# Shaping a nanobody against a YopX domain protein

An arginine sits one residue from the end of the target chain, close to a strand surface where leucine and isoleucine side chains lie among acidic ones. The target is a YopX protein domain-containing protein from Bacillota, and the binder is a nanobody.

Target sequence: MRMKTGKYYIGDPCYVVEDQNDWIKLLEDTNYFENKNQSYKGQPIYCGGTAYGDGCYESNKGKCYGVDAGLLGIMPVEVIDIPETEAEFLGSIETFDKDFDVEIGKGLFIFGDIIIDTRE

Starting nanobody: QVQLVESGGGLVQAGGSLRLSCVVSGSVDRIIYMGWYRQAPGKQRELVAAITENDATKYVDSVKGRFTISKDNAKKTVYLQMNSLKPEDTADYFCNLEYNDDGWESVWGQGTQVTVSS

A model of the two together, with the target as the first chain:
């Protein structure tokens, strides 16, 4: 999946979708993030299930990502429901200076040059 | 159909070096990720190093600065150069391939043993 240059939140989407009704609708619209095409507030997102559900999963950049809904994903900062200054402590805020590729499958998460392997 | 064949393991003294190879056998259009994992007796399998299609890499902290992952796309091969080997590196080393040819597929090799004597 190709994502445009910009600023993104990487982490569990449950931390940045605050309204419970919005959360339930997002789950329904994405078929619990099994759909290949996912959107939130008119913008493309991409989220998927971790191999072992909840936990803390380290990236190749040394960041540990806390997970409480068994999910990790990438969302443009324009659509998250909390300020970036709060979101950066729940996941990471990443700037991509060029268009980049994202891949999620089998508990493996690749967001450009960021690798999170939740199978370990 | 798609298979992985590891080689290069063996017995080596502490401080020594080994180079592991993993060859992809079969038809694969697009490789997303290749990795080396290890499992010592009585322990769970752990990631050692991984490399993506776009050359992003990940290493477990205990091997940083000592191990280097690389690939040769023409030979469909991934390598693990292991330098400054320690007895705690003793394990079975497994190659992993993730690819997506009309569906996401995961493949694991049979493993190659590395034994580091003190």
């Amino acid at each position: 999946m190709r994502m445009k240059t910009g600023k993104y939140y990487i982490g569990d989407p449950c931390y940045v979708v605050e309204d419970q009704n919005d959360w339930i609708k997002l789950l329904e619209d994405t078929n619990y993030f099994e759909n290949k095409n996912q959107s939130y507030k008119g913008q493309p997102i991409y989220c998927g299930g971790t191999a072992y559900g909840d936990g803390c999963y380290e990236s190749n950049k040394g960041k540990c990502y806390g997970v409480d809904a068994g999910l990790l994903g990438i969302m443009p900062v324009e659509v998250i429901d909390i300020p970036e200054t709060e979101a950066e402590f729940l996941g990471s805020i990443e700037t991509f200076d060029k268009d980049f590729d994202v891949e999620i499958g089998k508990g493996l998460f690749i967001f450009g040059d960021i690798i999170i392997d939740t199978r370990e | 159909q798609v298979q992985l064949v590891e080689s290069g393991g063996g017995l080596v003294q502490a401080g020594g070096s080994l180079r592991l190879s993993c060859v992809v056998s079969g038809s694969v259009d697009r490789i997303i990720y290749m990795g080396w994992y290890r499992q010592a007796p009585g322990k769970q399998r752990e990631l050692v190093a991984a490399i993506t299609e776009n050359d992003a890499t990940k290493y477990v902290d205990s091997v940083k600065g000592r191990f280097t992952i690389s690939k040769d796309n023409a030979k469909k091969t991934v390598y693990l150069q292991m330098n400054s080997l320690k007895p705690e590196d003793t394990a079975d080393y497994f190659c992993n391939l993730e690819y997506n040819d009309d569906g996401w597929e995961s493949v694991w090799g049979q493993g190659t043993q590395v034994t580091v004597s003190s």

All structures and binding changes here are computed, not measured. Numbering runs sequentially along each chain, without an antibody scheme.

That arginine, target Arg119, initially meets the binder's Tyr37, Asn96 and Glu98. Nearby, the binder's CDR loops cover target Leu108, Ile110 and Ile115. Each variant is built from the best design so far, called the reference, and compared with it. Substitutions carry forward only when a variant becomes the reference.

## 1. I32L and W104R

Far weaker binding is computed for I32L with W104R. In the reference, Ile32 in CDR1 touches target Glu103, while Trp104 in CDR3 lies across target Glu103 to Lys106 and Leu108. The variant has no reliable pose. Arginine may replace the broad indole ring poorly, though either substitution could be responsible.

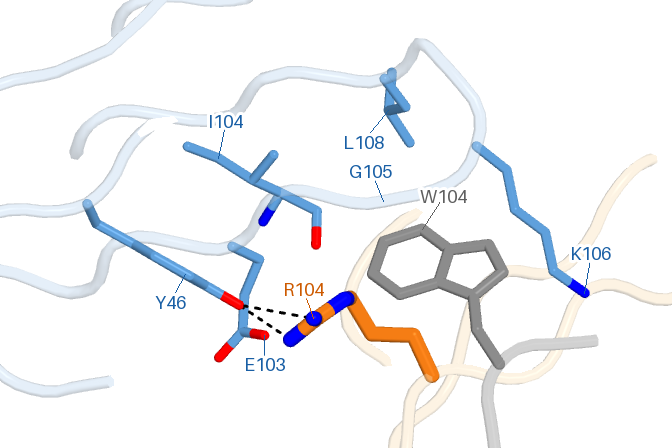
W104R near target Glu103 to Lys106 and Leu108, with the old side chain gray, the new one orange and target residues blue. Each close-up shows one of several predicted models, with close polar atoms joined by dashes; the text follows the consensus of the predictions, so the two can differ.

## 2. N54L and N96S

With N54L and N96S, the predicted interface is likely worse than the reference's. CDR2 position 54 only grazes target Asp101 with either side chain. The shorter Ser96 loses the hydrogen bond to target Arg119, as does framework Tyr37, which may explain the decline. Binder Glu98 and Trp104 also lose some packing, although Tyr33 gains contact with target Ile115.

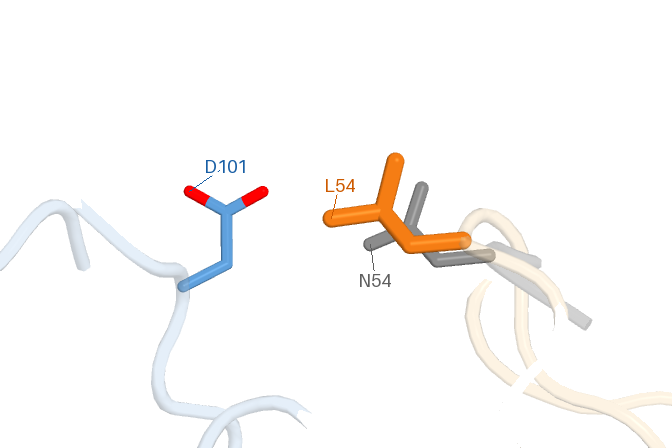
N54L beside target Asp101.

## 3. N54L and W104Y

After N54L and W104Y, the modelled interface is plausibly far less stable. The nanobody cannot be placed with confidence. Tyrosine is aromatic but smaller than tryptophan, so it may cover the stretch around target Gly105 less well.

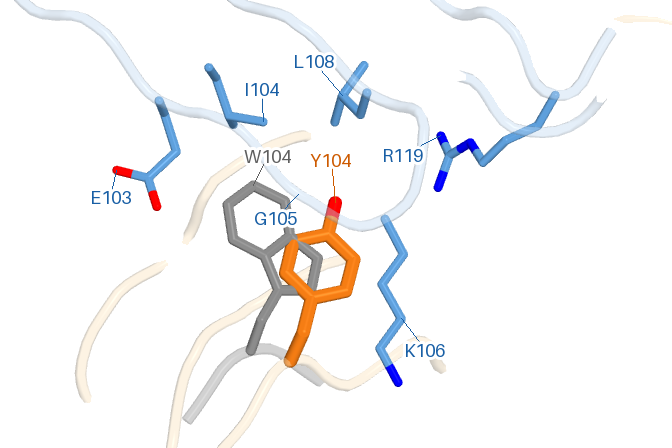
W104Y with target Glu103 to Lys106, Leu108 and Arg119.

## 4. I32L, Y33F and S106L

This variant looks like a far worse binder in the prediction, which yields no dependable pose. Binder Tyr33 rests on target Leu108 and Ile110 and hydrogen-bonds to target Asp117, a bond phenylalanine cannot make. That loss cannot be separated from the changes at Ile32 and at Ser106, which only brushes target Lys106.

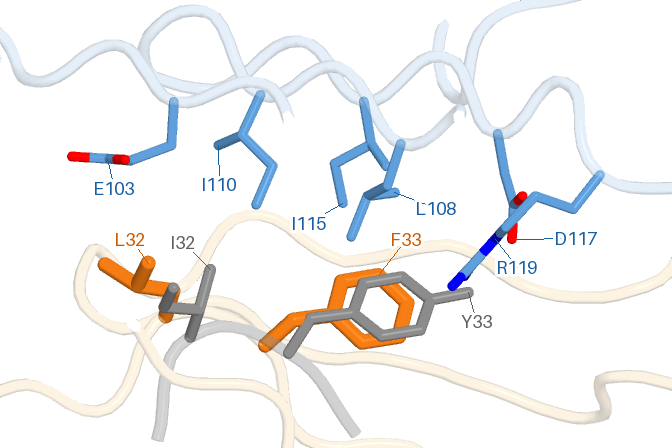
Y33F and I32L facing target Glu103, Leu108, Ile110 and Asp117.

## 5. K58F and W104K

The calculation gives much weaker binding for K58F with W104K. Lys58 in CDR2 normally touches target Ser59, Asn60 and Ile115, bonds to the backbone of target Glu58 and pairs with target Glu120. Two well-connected side chains change character together, perhaps explaining why no clear pose emerges.

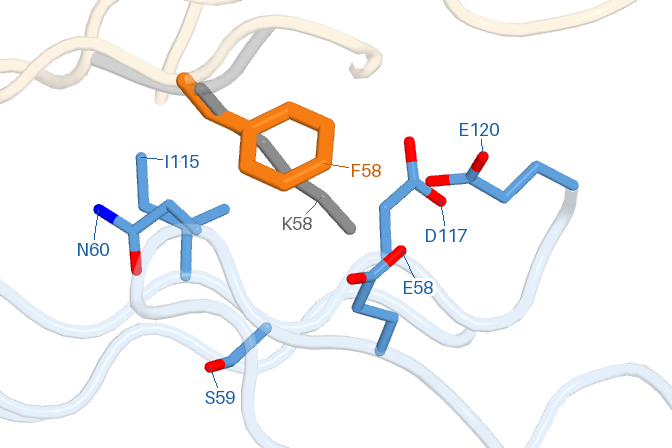
K58F, laid onto the reference pose, near target Asn60, Ile115 and Glu120.

## 6. R30K, Y33L and D55G

With R30K, Y33L and D55G, the predicted interface is likely better, and this variant becomes the reference. Leu33 keeps contact with target Leu108 but gives up target Ile110 and Asp117. Lys30 lacks arginine's salt bridge to target Glu103, and position 55 makes no lasting contact before or after.

Binder Asn54 gains a hydrogen bond to target Asp101, while binder Tyr37 and Lys58 lose theirs. These contacts, mostly losses, do not explain the gain.

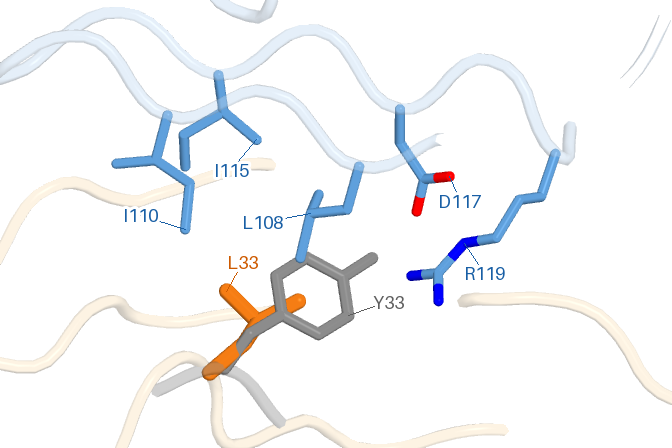
Y33L against target Leu108, Ile110 and Asp117.

## 7. N54G and S106E

Tighter binding is computed for N54G with S106E, and both carry forward. Gly54 drops the bond to target Asp101, and binder position 106 has no persistent contact either way. Adjacent glycines may let CDR2 turn more easily, but the contacts offer no explanation.

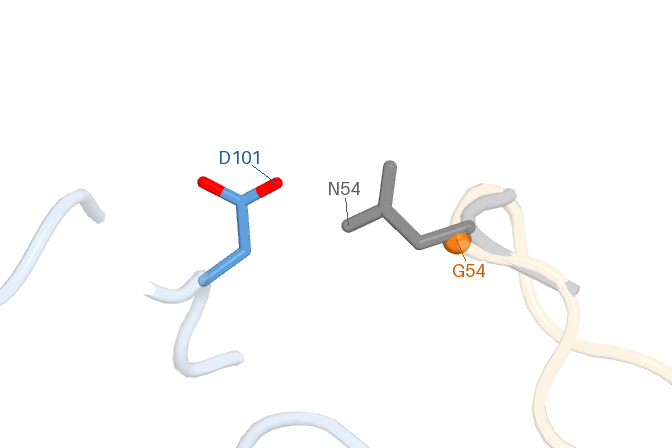
N54G next to target Asp101.

## 8. K30Y and E98Q

K30Y and E98Q leave a modelled interface that is plausibly much less stable. In this reference Lys30 does form a salt bridge with target Glu103, which Tyr30 exchanges for packing and a hydrogen bond. Neutral Gln98 loses the salt bridge to target Arg119. Binder Glu106 picks up that arginine, apparently without making up for the lost charge pairs.

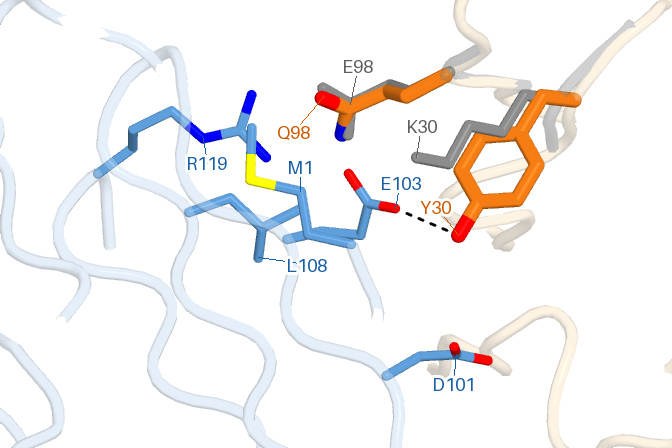
K30Y and E98Q with target Glu103, Leu108 and Arg119.

## 9. I32Y, L33Y and W104Y

The triple tyrosine variant is predicted to bind far worse. Tyr32 packs against target Glu103, and Tyr33 reaches beyond target Leu108 to Ile110 and Ile115. Tyr104 bonds to target Arg119 but lacks tryptophan's contacts with target Ile104 and Leu108, suggesting that added contacts elsewhere do not replace this coverage.

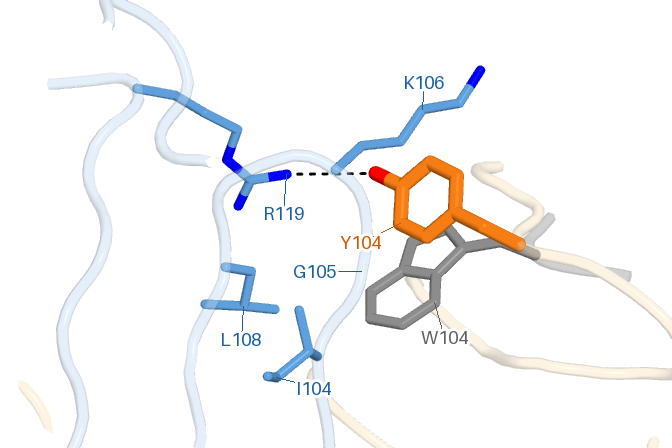
W104Y among target Ile104 to Lys106, Leu108 and Arg119.

## 10. K58Y and E98Q

Binding is computed to be far weaker with K58Y and E98Q, and the pose is uncertain. A rigid ring replaces the flexible lysine against target Asn60 and Ile115, while the charge facing target Arg119 again disappears. Either could be costly.

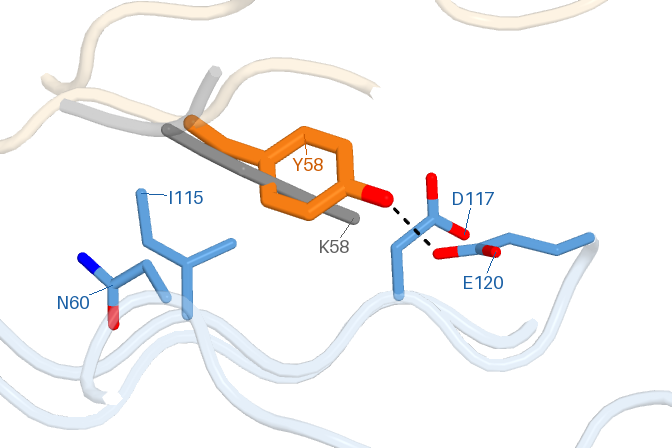
K58Y near target Asn60, Ile115, Asp117 and Glu120.

## 11. T52Y and T57Q

The predicted interface for T52Y with T57Q is likely far worse, with no trustworthy placement. In CDR2, Thr52 fits against target Ile110 and Ile115, where tyrosine may be too bulky. Thr57 bonds to target Asn60 through backbone, so the effect of its side chain is harder to judge.

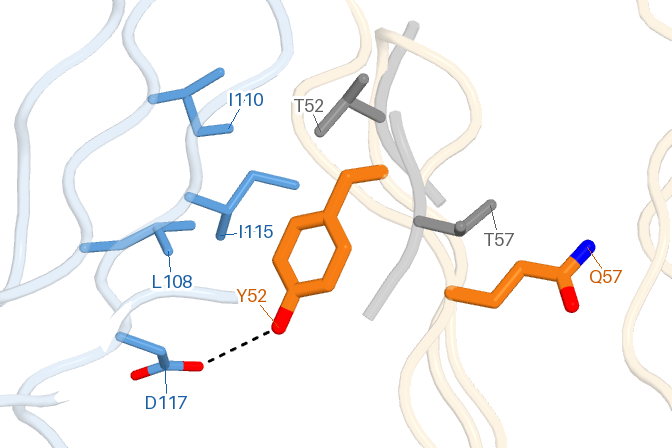
T52Y and T57Q with target Leu108, Ile110 and Ile115.

## 12. T52V and E98K

After T52V and E98K, the modelled complex is plausibly far less stable, and its geometry is unresolved. Valine roughly preserves threonine's shape, whereas Lys98 puts a positive charge where glutamate paired with target Arg119. Repulsion is a reasonable but unproven explanation.

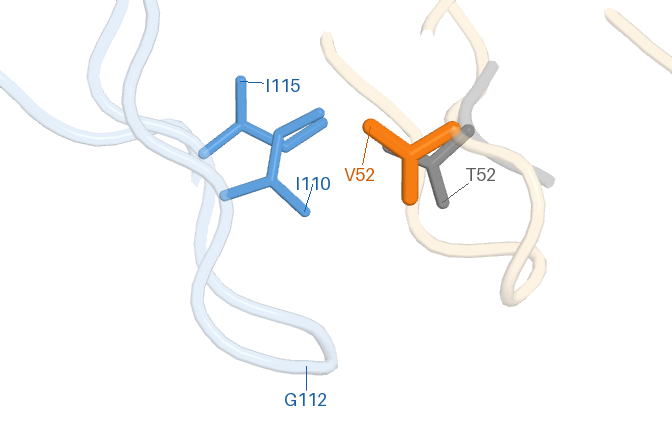
T52V, laid onto the reference pose, beside target Ile110, Gly112 and Ile115.

## 13. T52M and W104E

The T52M and W104E variant looks like a much poorer binder in the model, with no convincing pose. Methionine may crowd target Ile110 and Ile115, while glutamate offers a charge where tryptophan spread a broad surface over target Ile104 to Lys106 and Leu108.

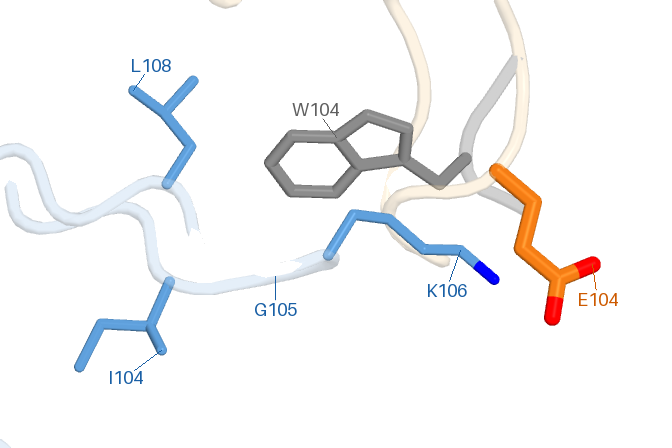
W104E, laid onto the reference pose, facing target Ile104 to Lys106 and Leu108.

## 14. E53D and K58L

The calculation gives tighter binding for E53D with K58L, making this the reference. Binder position 53 has no stable contact in either form. Leu58 keeps the packing against target Asn60 and Ile115, and framework Leu47 regains contact with target Glu120. A nonpolar side chain thus seems sufficient at position 58, although Asp53 may contribute indirectly.

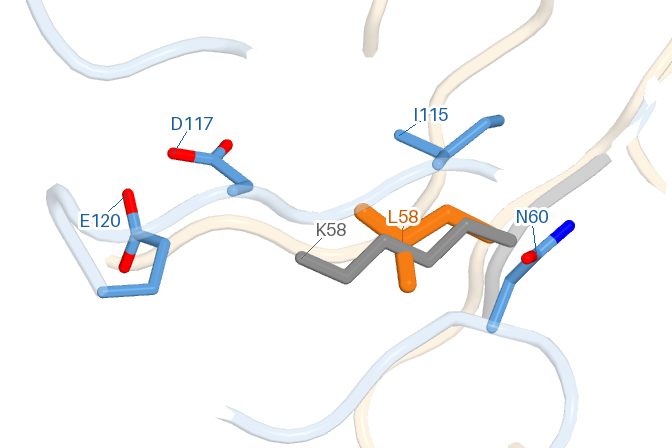
K58L against target Asn60 and Ile115, with Asp117 and Glu120.

## 15. L33F, L58W and W104Y

With L33F, L58W and W104Y, the predicted interface is likely much worse, and no reliable pose remains. Rings replace the leucines that touch target Leu108, Asn60 and Ile115, while the ring at binder position 104 shrinks. Both crowding and lost coverage are possible.

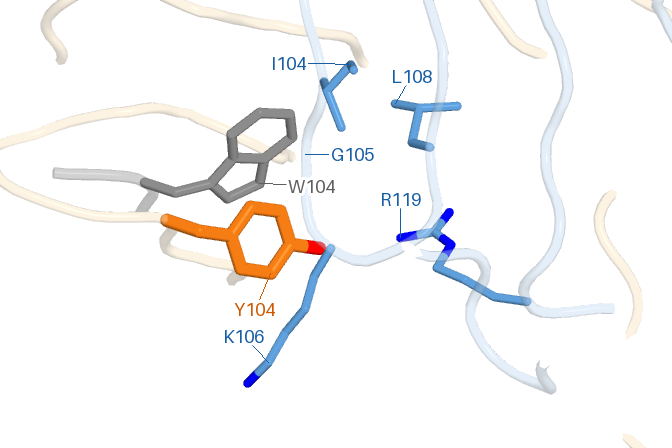
W104Y beside target Ile104 to Lys106, Leu108 and Arg119.

## 16. A56S and L58T

The modelled interface after A56S and L58T is plausibly far less stable. Ala56 in CDR2 touches target Asp113 and Ile115, but serine keeps only Asp113. Thr58 holds target Ile115 and loses Asn60. These small polar side chains appear to cover the patch less completely.

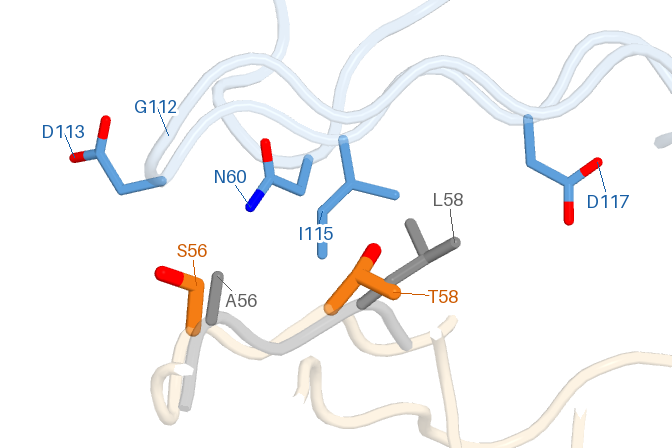
L58T and A56S around target Asn60, Asp113 and Ile115.

## 17. L33I and L58K

The L33I and L58K variant is predicted to bind neither better nor worse, so the reference stays. Ile33 touches target Leu108 as leucine does. Lys58 keeps the packing and adds salt bridges to target Asp117 and Glu120, while binder Leu47 loses Glu120. The added charge pairs bring no evident net benefit in this combination.

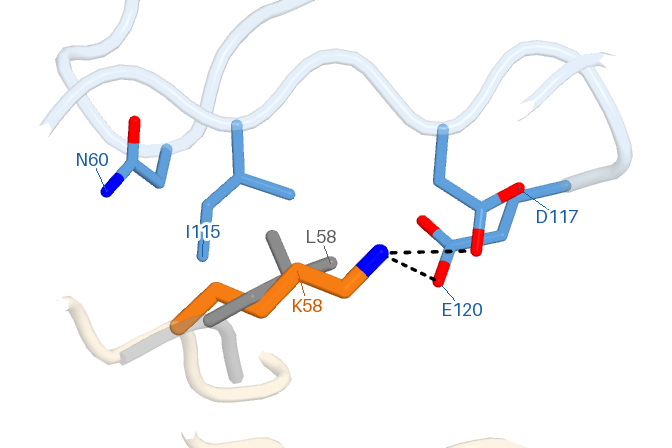
L58K with target Asn60, Ile115, Asp117 and Glu120.

## 18. A56G and L58M

Much weaker binding is computed for A56G with L58M. Without alanine's methyl group, Gly56 scarcely reaches target Asp113 and Ile115. Met58 keeps target Ile115 but trades Asn60 for Asp117. The lost packing may outweigh a new salt bridge between binder Lys30 and target Asp101.

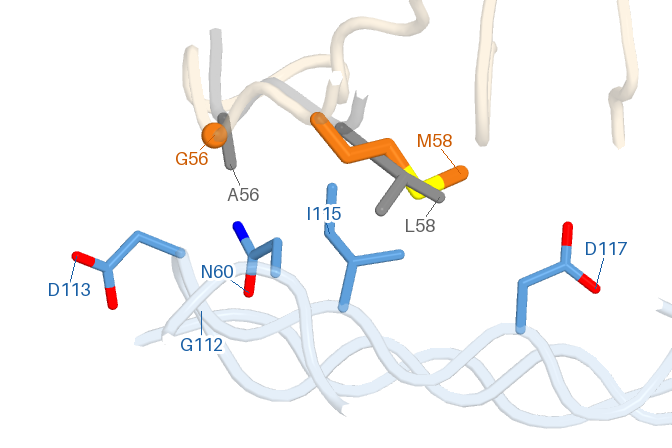
L58M and A56G near target Asn60, Asp113, Ile115 and Asp117.

## The resulting design

The best design is variant 14, predicted to bind far better than the start. It carries R30K, Y33L, E53D, N54G, D55G, K58L and S106E.

Final sequence: QVQLVESGGGLVQAGGSLRLSCVVSGSVDKIILMGWYRQAPGKQRELVAAITDGGATLYVDSVKGRFTISKDNAKKTVYLQMNSLKPEDTADYFCNLEYNDDGWEEVWGQGTQVTVSS

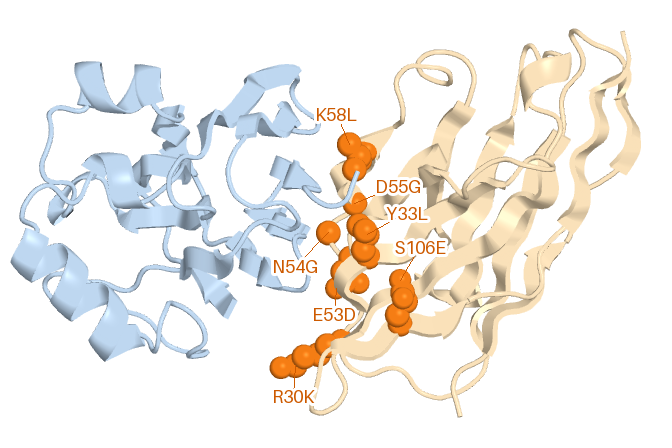
The final complex, with the target pale blue, the binder pale orange and side chains that differ from the start as orange spheres.

## What this target wants

The predictions favor compact side chains over the target's hydrophobic strands: leucine or isoleucine at binder position 33 on target Leu108, Thr52 on target Ile110 and Ile115, and Ala56 on target Asp113 and Ile115. Binder position 58 does best with leucine or lysine, which both span target Asn60 and Ile115.

Around this core, they favor the binder's broad Trp104 across target Ile104 to Lys106 and Leu108, and its acidic Glu98 opposite target Arg119. Binder Ile32, Leu47 and Thr57 complete the interface at target Glu103, Glu120 and Asn60, respectively.

The predictions disfavor variants that replace Trp104 or Ala56, neutralize or reverse Glu98, enlarge Thr52 or put an aromatic ring at binder position 58. Because every variant combines substitutions, these preferences are inferred from recurring patterns, and none is tested in isolation.